Reading an antibody interface on PqqD, mutation by mutation

An arginine stands out among the largely hydrophobic strand residues at this site on coenzyme PQQ synthesis protein D (PqqD) from Bacillota. The binder facing it was an antibody Fv with a heavy chain (HC) and a light chain (LC).

Target sequence: MKIKEGYLVREIADCYIVVPVGERVIEFKGIMTLNDTGNFIWRCLTEDISYNQLLTSILDEYEIDEVTAKADLDDFIQSARESGVLEE

Starting Fv: VH: QVQLKESGPGLVAPSQSLSITCTVSGFSLTDYVVNWVRQPPEKGLEWLGMIFYKNYPDYNSALKSRLSITKDNSKSQVFLKMNSLQTDDTARYYCAMQRQYDEREYWGQGTLVTVSA VL: NIMMTQSPSSLAVSAGEKVTMSCKSSQSLSFDGIDLSFLAWYQQKPGQSPKLLIYWASIRYSGVPDRFTGSGSGTDFTLTINSVQTEDLAVYYCHQWLTHYTFGGGTKLEIK

Computed backbone of the complex, before any changes:
Amino acid sequence: MKIKEGYLVREIADCYIVVPVGERVIEFKGIMTLNDTGNFIWRCLTEDISYNQLLTSILDEYEIDEVTAKADLDDFIQSARESGVLEE
Amino acid sequence: QVQLKESGPGLVAPSQSLSITCTVSGFSLTDYVVNWVRQPPEKGLEWLGMIFYKNYPDYNSALKSRLSITKDNSKSQVFLKMNSLQTDDTARYYCAMQRQYDEREYWGQGTLVTVSA
Amino acid sequence: NIMMTQSPSSLAVSAGEKVTMSCKSSQSLSFDGIDLSFLAWYQQKPGQSPKLLIYWASIRYSGVPDRFTGSGSGTDFTLTINSVQTEDLAVYYCHQWLTHYTFGGGTKLEIK
């Protein structure tokens, strides 16, 4: 899975805003905001990566347990699907 | 330091094609978007198009049929091609880069292209 | 394309005066339910490349002095310079980056 190309990520205050460009404006289903963990996951998804590889990357970067990391990743994936930015 | 430099032909005859190269120096990250903007003498700015790091271009709809934006990541170069030039395509052509994931923006000095017989 | 209309096309003021300039878009520059506008202001001094001043309609870019203030939402936007300095001589452009980016025609600021 990976993020579709054509989305900018812009920092504002303490978060990141996902912004569609060009034809992505038509298919974009709602603005997506990211915290620091979400931005990390997004940047991992700029290349095609499996769920398990992505989970390993999260666990390597943060001092959190696997249950929490899975929950955060599943929430991110759900939000990315709802916004239309994910390519599976 | 990040620097952008446009390199173009200077003078082009009408009906010919324009090719301009934007060379990015100071880092080799592929996480950027490059915009092309032109400015005719004594006139305002016109956005021409953009390209993402993995070759996703977007164009000004009024000019789309004449434009092609491509890149070579191994050379840190972005290319603008415009066909069927007319005298009103005379302008200073800029490349501008926005790095993803932060607010930083960089502009080249622009290159003047004159379309004249 | 989203048309951007700036007014006035030019103005001249004395140093220390307050300047206000307008930018209007042909369509709303925000998504429904989000109070963020895809609007930027650029400054272009004579012989120089454009420089970003304001993005998200009201957020000053790094290094931009406090005298520059952006405001507005939807289709109506304003750039204000509270106390104009001589180095503010420039053309000011609004720019929408919602879709197929467009610039306004510019407002030329001269200092008497």

Every structure and outcome here was predicted by computation, and none was measured. Numbering runs sequentially along each chain, without an antibody scheme.

Initially, CDR-H2 covered target Glu5 to Leu8 and Val21, CDR-H3 lay along target Leu8 to Arg10, and the LC met target Ile12, Ile17 and Val19. Each mutant was built on and compared with the current lead, the best design up to that point.

1. HC D58N with LC G33Q+T99V gave a poorer predicted binder. In CDR-H2, HC Asp58 had rested against target Val21 and Gly22, while the two LC positions had made little contact. The mutant could not be placed reliably, so the cause remained unclear.

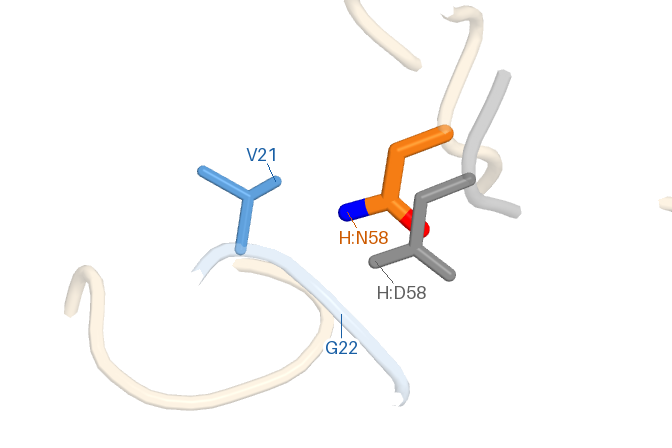
HC D58N beside target Val21 and Gly22, with the old side chain gray, the new one orange and target residues blue. Dashes in these pictures mark polar contacts in a single prediction; the text goes by what most predictions agree on, which may be fewer bonds.

2. LC T99V+Y101Q left the modelled interaction about the same. These CDR-L3 residues lost their glancing contacts, LC Thr99 with target Val25 and LC Tyr101 with target Leu8 and Val21. Some packing on target Arg10 also went. Apparently these contacts contributed little, and the current lead stayed.

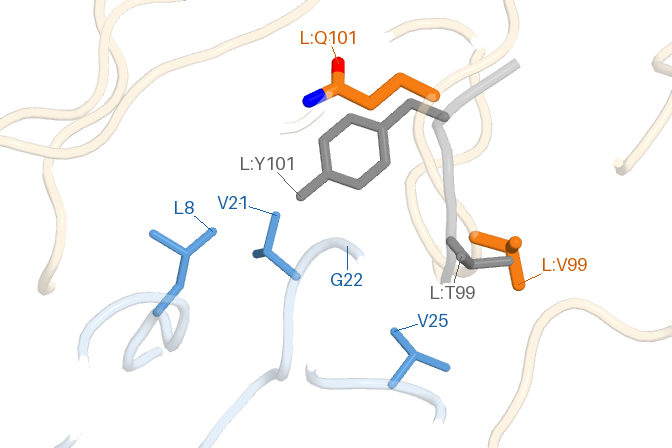
LC T99V+Y101Q near target Leu8, Val21, Gly22 and Val25.

3. With HC Q100I and LC G33Q, the modelled interaction got stronger. HC Ile100 in CDR-H3 still lay against target Leu8, but its backbone now hydrogen-bonded to target Arg10 and the Val9 backbone. Isoleucine favors an extended conformation, which may have suited pairing with a strand. In CDR-L1, where glycine had made no lasting contact, LC Gln33 reached target Gly30 and Ile31, hydrogen-bonding to the latter's backbone. Either mutation could have been responsible, and both were carried forward.

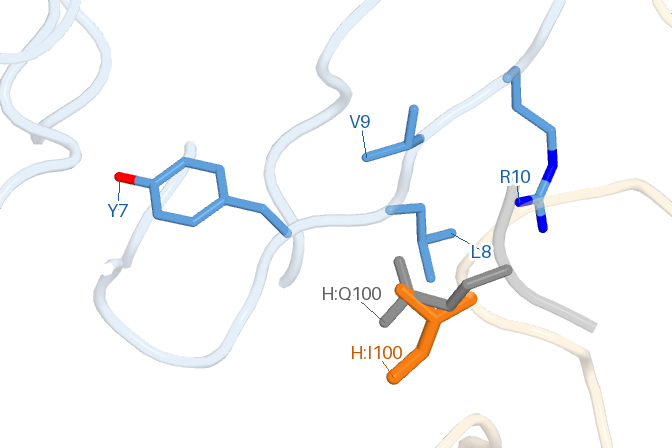
HC Q100I alongside target Tyr7, Leu8, Val9 and Arg10.

4. HC F52E with LC F38Y was inferior by the score. The HC Phe52 ring in CDR-H2 had spanned target Glu5, Gly6, Tyr7, Leu8 and Val21. Glutamate packed only against target Gly6 and brought its negative charge near target Glu5. LC Tyr38 preserved the contact with target Val19, so lost packing and repulsion at HC position 52 seemed the likelier cause.

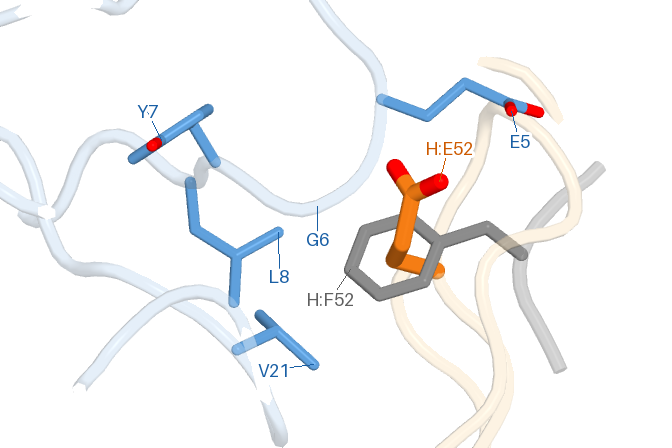
HC F52E facing target Glu5 to Leu8 and Val21.

5. HC I100M+E103W with LC L36I made the modelled interaction much weaker. HC Glu103 in CDR-H3 had formed a salt bridge with target Arg10. Tryptophan lay against that arginine and hydrogen-bonded to the target Glu11 backbone, but offered no countercharge. HC Met100 lost its backbone bond to the arginine, whereas LC Ile36 still met target Ile12. Poorer polar pairing around target Arg10 was a plausible explanation.

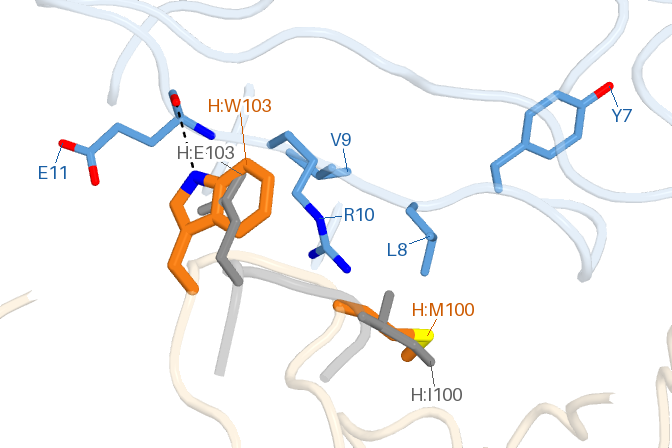
HC I100M+E103W along target Tyr7 to Glu11.

6. HC N55E with LC T99V made no appreciable difference to the prediction. HC position 55 in CDR-H2 only grazed target Glu5, before and after. LC Val99 settled against target Val25, but hydrogen bonds to target Glu5 and Ile31 disappeared elsewhere, perhaps offsetting that hydrophobic contact. Neither mutation was kept.

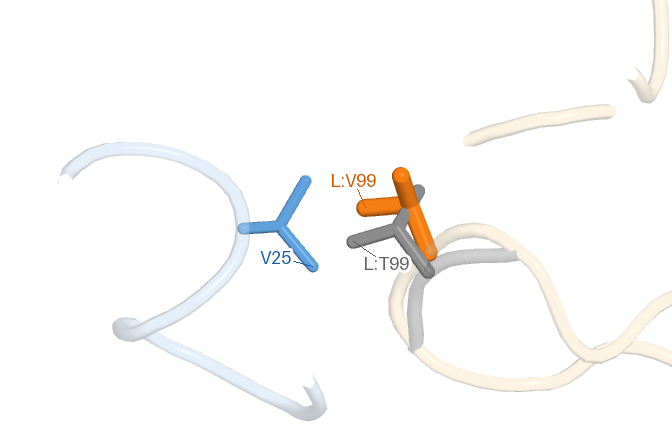
LC T99V next to target Val25.

7. HC D58Y+D102E with LC F38Y produced a better predicted binder. HC Asp58 had touched only target Gly22 in the current lead, and tyrosine covered Val21 as well, plausibly because a ring suits that nonpolar side chain. HC Glu102 retained the backbone bond to target Arg10, and LC Tyr38 stayed on target Val19. Target Arg43 lost both a salt bridge to HC Asp31 and an unfavorable proximity to HC Arg99. All three mutations entered the current lead, their separate effects unresolved.

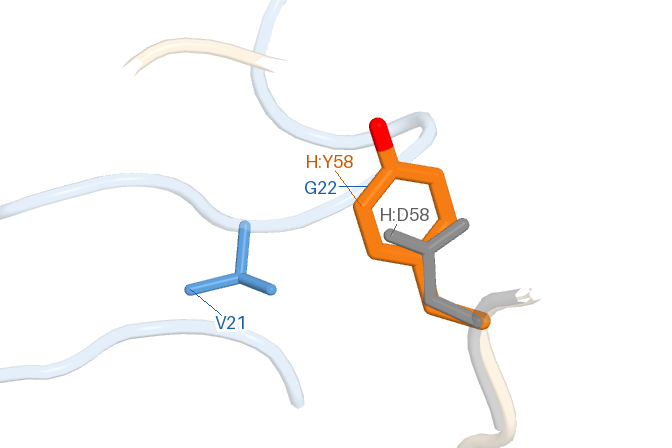
HC D58Y beside target Val21 and Gly22.

8. HC R99G was superior by the score and was kept. This CDR-H3 position hydrogen-bonded to target Arg10 through its backbone, which glycine could also do. The salt bridge from HC Asp31 to target Arg43 returned, HC Tyr53 gained a backbone bond to target Glu5, and LC Ile34 met target Ile17, although HC Glu102 lost its bond to target Arg10. Removing a bulky cation near the target's arginines may have let the loops settle.

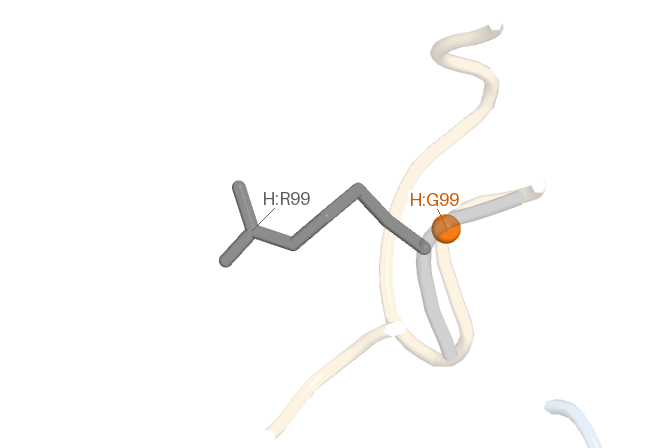
HC R99G, with no target residue near enough to be drawn.

9. A much poorer predicted binder came from HC V34A+E103I with LC T99V. HC Ile103 replaced the salt bridge to target Arg10 with packing alone. Neither other position touched the target steadily, though shrinking HC Val34 in CDR-H1 may have loosened support for the loops. Contacts with target Thr46, Val21 and Ile12 were also lost elsewhere.

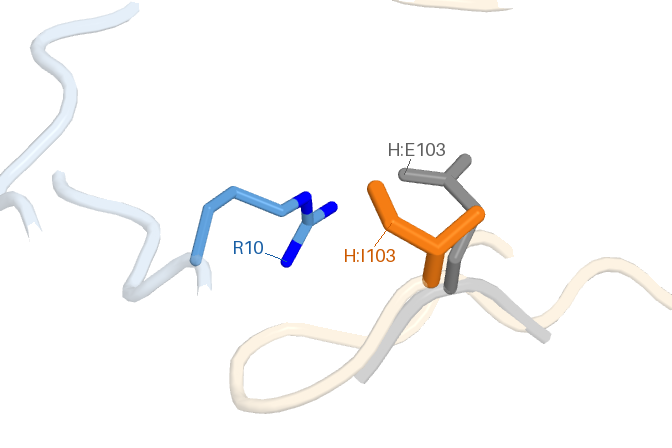
HC E103I facing target Arg10.

10. HC E103I with LC L98F+T99V was expected to hurt binding. Isoleucine again lay against target Arg10 without balancing its charge, while the new CDR-L3 side chains merely brushed target Val25. The drop was smaller than in the preceding mutant, but the missing salt bridge was a suspect in both.

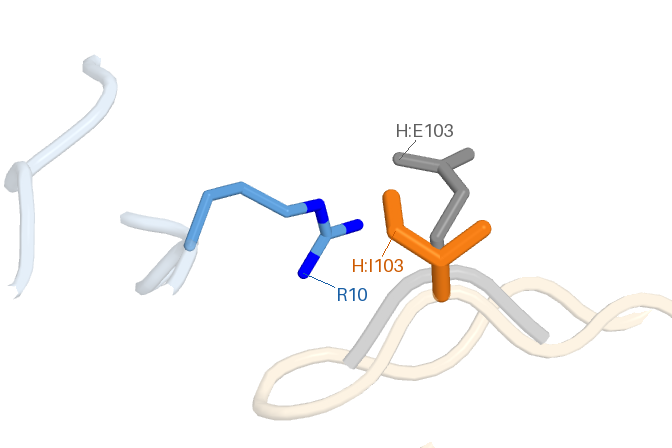
HC E103I and the neighboring target Arg10.

11. HC K54R was level with the current lead by the score and was not adopted. In CDR-H2, lysine had formed a salt bridge with target Glu47. Arginine paired with target Glu5 instead, kept the bond to the target Thr46 backbone and added one to that of Ile3. It also approached the positive target Lys2, and HC Phe52 lost some packing, so gains and losses may have cancelled.

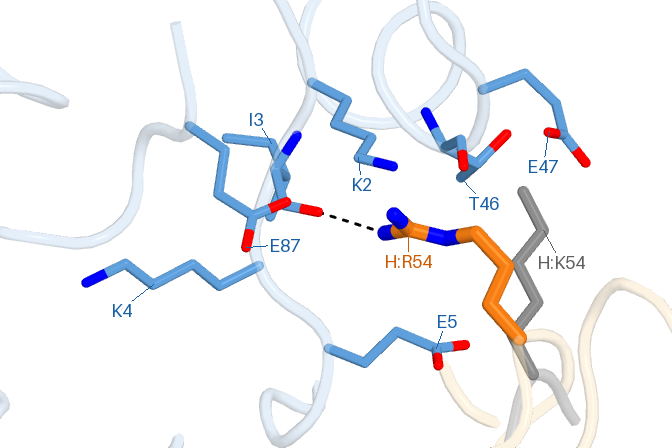
HC K54R among target Lys2, Ile3, Glu5, Thr46 and Glu47.

12. Under HC F52P+Y56M with LC L98F, the modelled interaction got far weaker. HC Tyr56 had covered target Glu5, Gly6 and Arg24 and hydrogen-bonded to the Glu23 backbone. With both it and HC Phe52 replaced, these positions only skimmed the surface, and proline may also have distorted CDR-H2. New packing of LC Phe98 against target Val25 did not compensate.

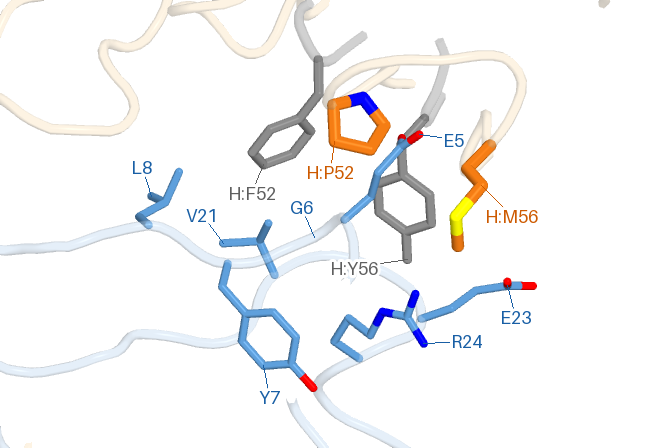
HC F52P+Y56M near target Glu5 to Leu8, Val21, Glu23 and Arg24.

13. HC E102D was predicted to be neutral. Glutamate had only grazed target Val9 and Arg10, and returning to aspartate restored a backbone bond to that arginine. Either acid appeared acceptable at this CDR-H3 position, and the current lead kept glutamate.

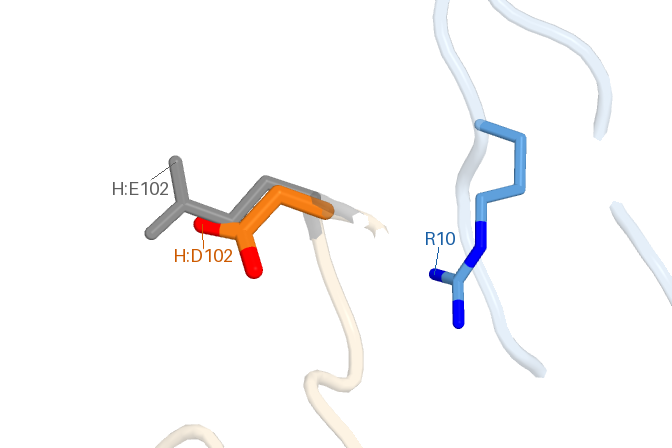
HC E102D beside target Arg10.

14. HC Y58N+E103F with LC F31L proved inferior by the score. HC Asn58 held target Gly22 but lost Val21, and HC Phe103 touched target Arg10 without a salt bridge. In CDR-L1, leucine lost the contact that LC Phe31 had made with target Ile17. Each mutation removed something, so none could be singled out.

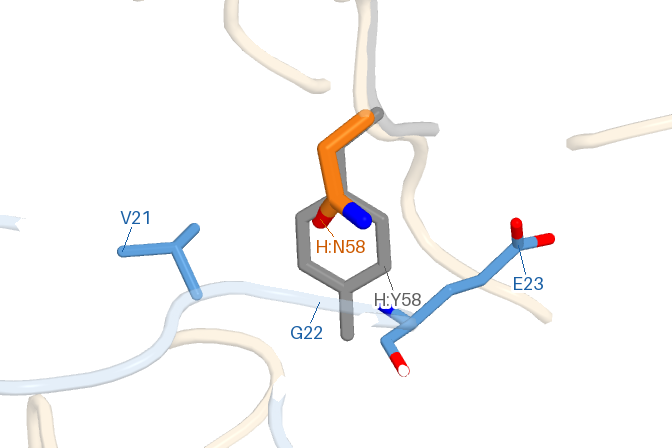
HC Y58N near target Val21, Gly22 and Glu23.

15. HC Q98L+E103I was expected to hurt binding greatly. In CDR-H3, HC Gln98 had lain at the fringe of target Leu8 and Arg10, while HC Glu103 had paired with the arginine. Two nonpolar replacements may have left that charge poorly accommodated, but no dependable model of the complex emerged to confirm it.

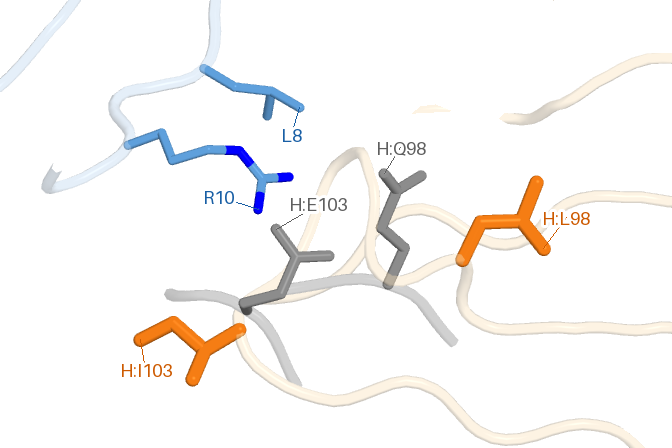
HC Q98L+E103I beside target Leu8 and Arg10.

16. HC G99W+Y101Q with LC Q33I yielded a far poorer predicted binder. HC Gly99 had hydrogen-bonded to target Arg10, HC Tyr101 had rested on target Val9 and Arg43, and LC Gln33 on target Ile31. The mutant's placement was uncertain, leaving crowding by tryptophan and loss of the tyrosine ring as conjectures.

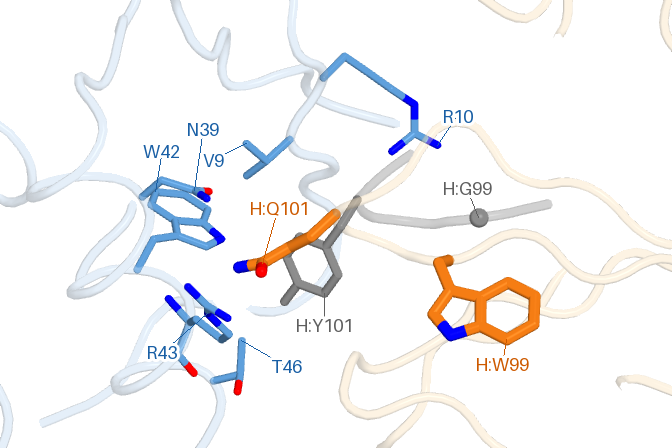
HC G99W+Y101Q near target Val9, Arg10, Trp42 and Arg43.

The best design overall was mutant 8, a far better predicted binder than the start. It carried HC D58Y+R99G+Q100I+D102E and LC G33Q+F38Y, and its interface was modelled with confidence.

Final Fv: VH: QVQLKESGPGLVAPSQSLSITCTVSGFSLTDYVVNWVRQPPEKGLEWLGMIFYKNYPYYNSALKSRLSITKDNSKSQVFLKMNSLQTDDTARYYCAMQGIYEEREYWGQGTLVTVSA VL: NIMMTQSPSSLAVSAGEKVTMSCKSSQSLSFDQIDLSYLAWYQQKPGQSPKLLIYWASIRYSGVPDRFTGSGSGTDFTLTINSVQTEDLAVYYCHQWLTHYTFGGGTKLEIK

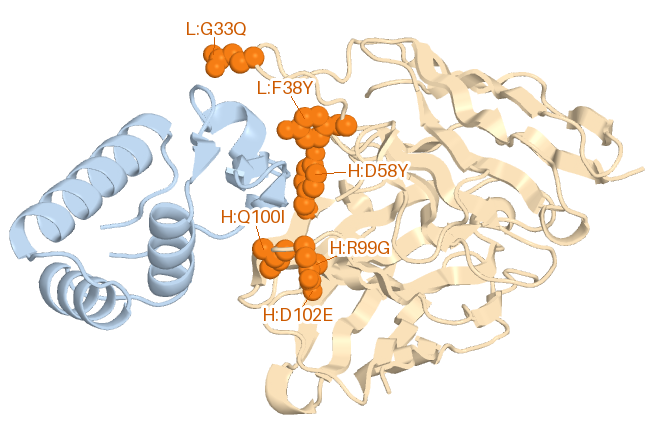
The whole final complex, with the target pale blue, the binder pale orange and side chains that differ from the start as orange spheres.

The predictions favored a CDR-H3 that paired with the target strand at Val9 and Arg10. That meant glycine rather than arginine at HC position 99, the only gain traced to a single mutation, together with isoleucine at 100, tyrosine at 101 and an acid at 103. Every mutant that replaced HC Glu103 fared worse, although each carried other mutations too.

In CDR-H2, the predictions favored aromatic rings at HC positions 52, 56 and 58 over the target loops around Gly6 and Val21, and accepted either lysine or arginine at 54. Aromatic and aliphatic LC side chains covered target Ile12, Ile17 and Val19, with LC Gln33 reaching target Ile31, while CDR-L3 mutations showed no clear benefit. The modelled outcomes argued against an acid at HC position 52, stripping the CDR-H2 rings, bulk at HC position 99, and trading the charged partner of target Arg10 for hydrophobic packing.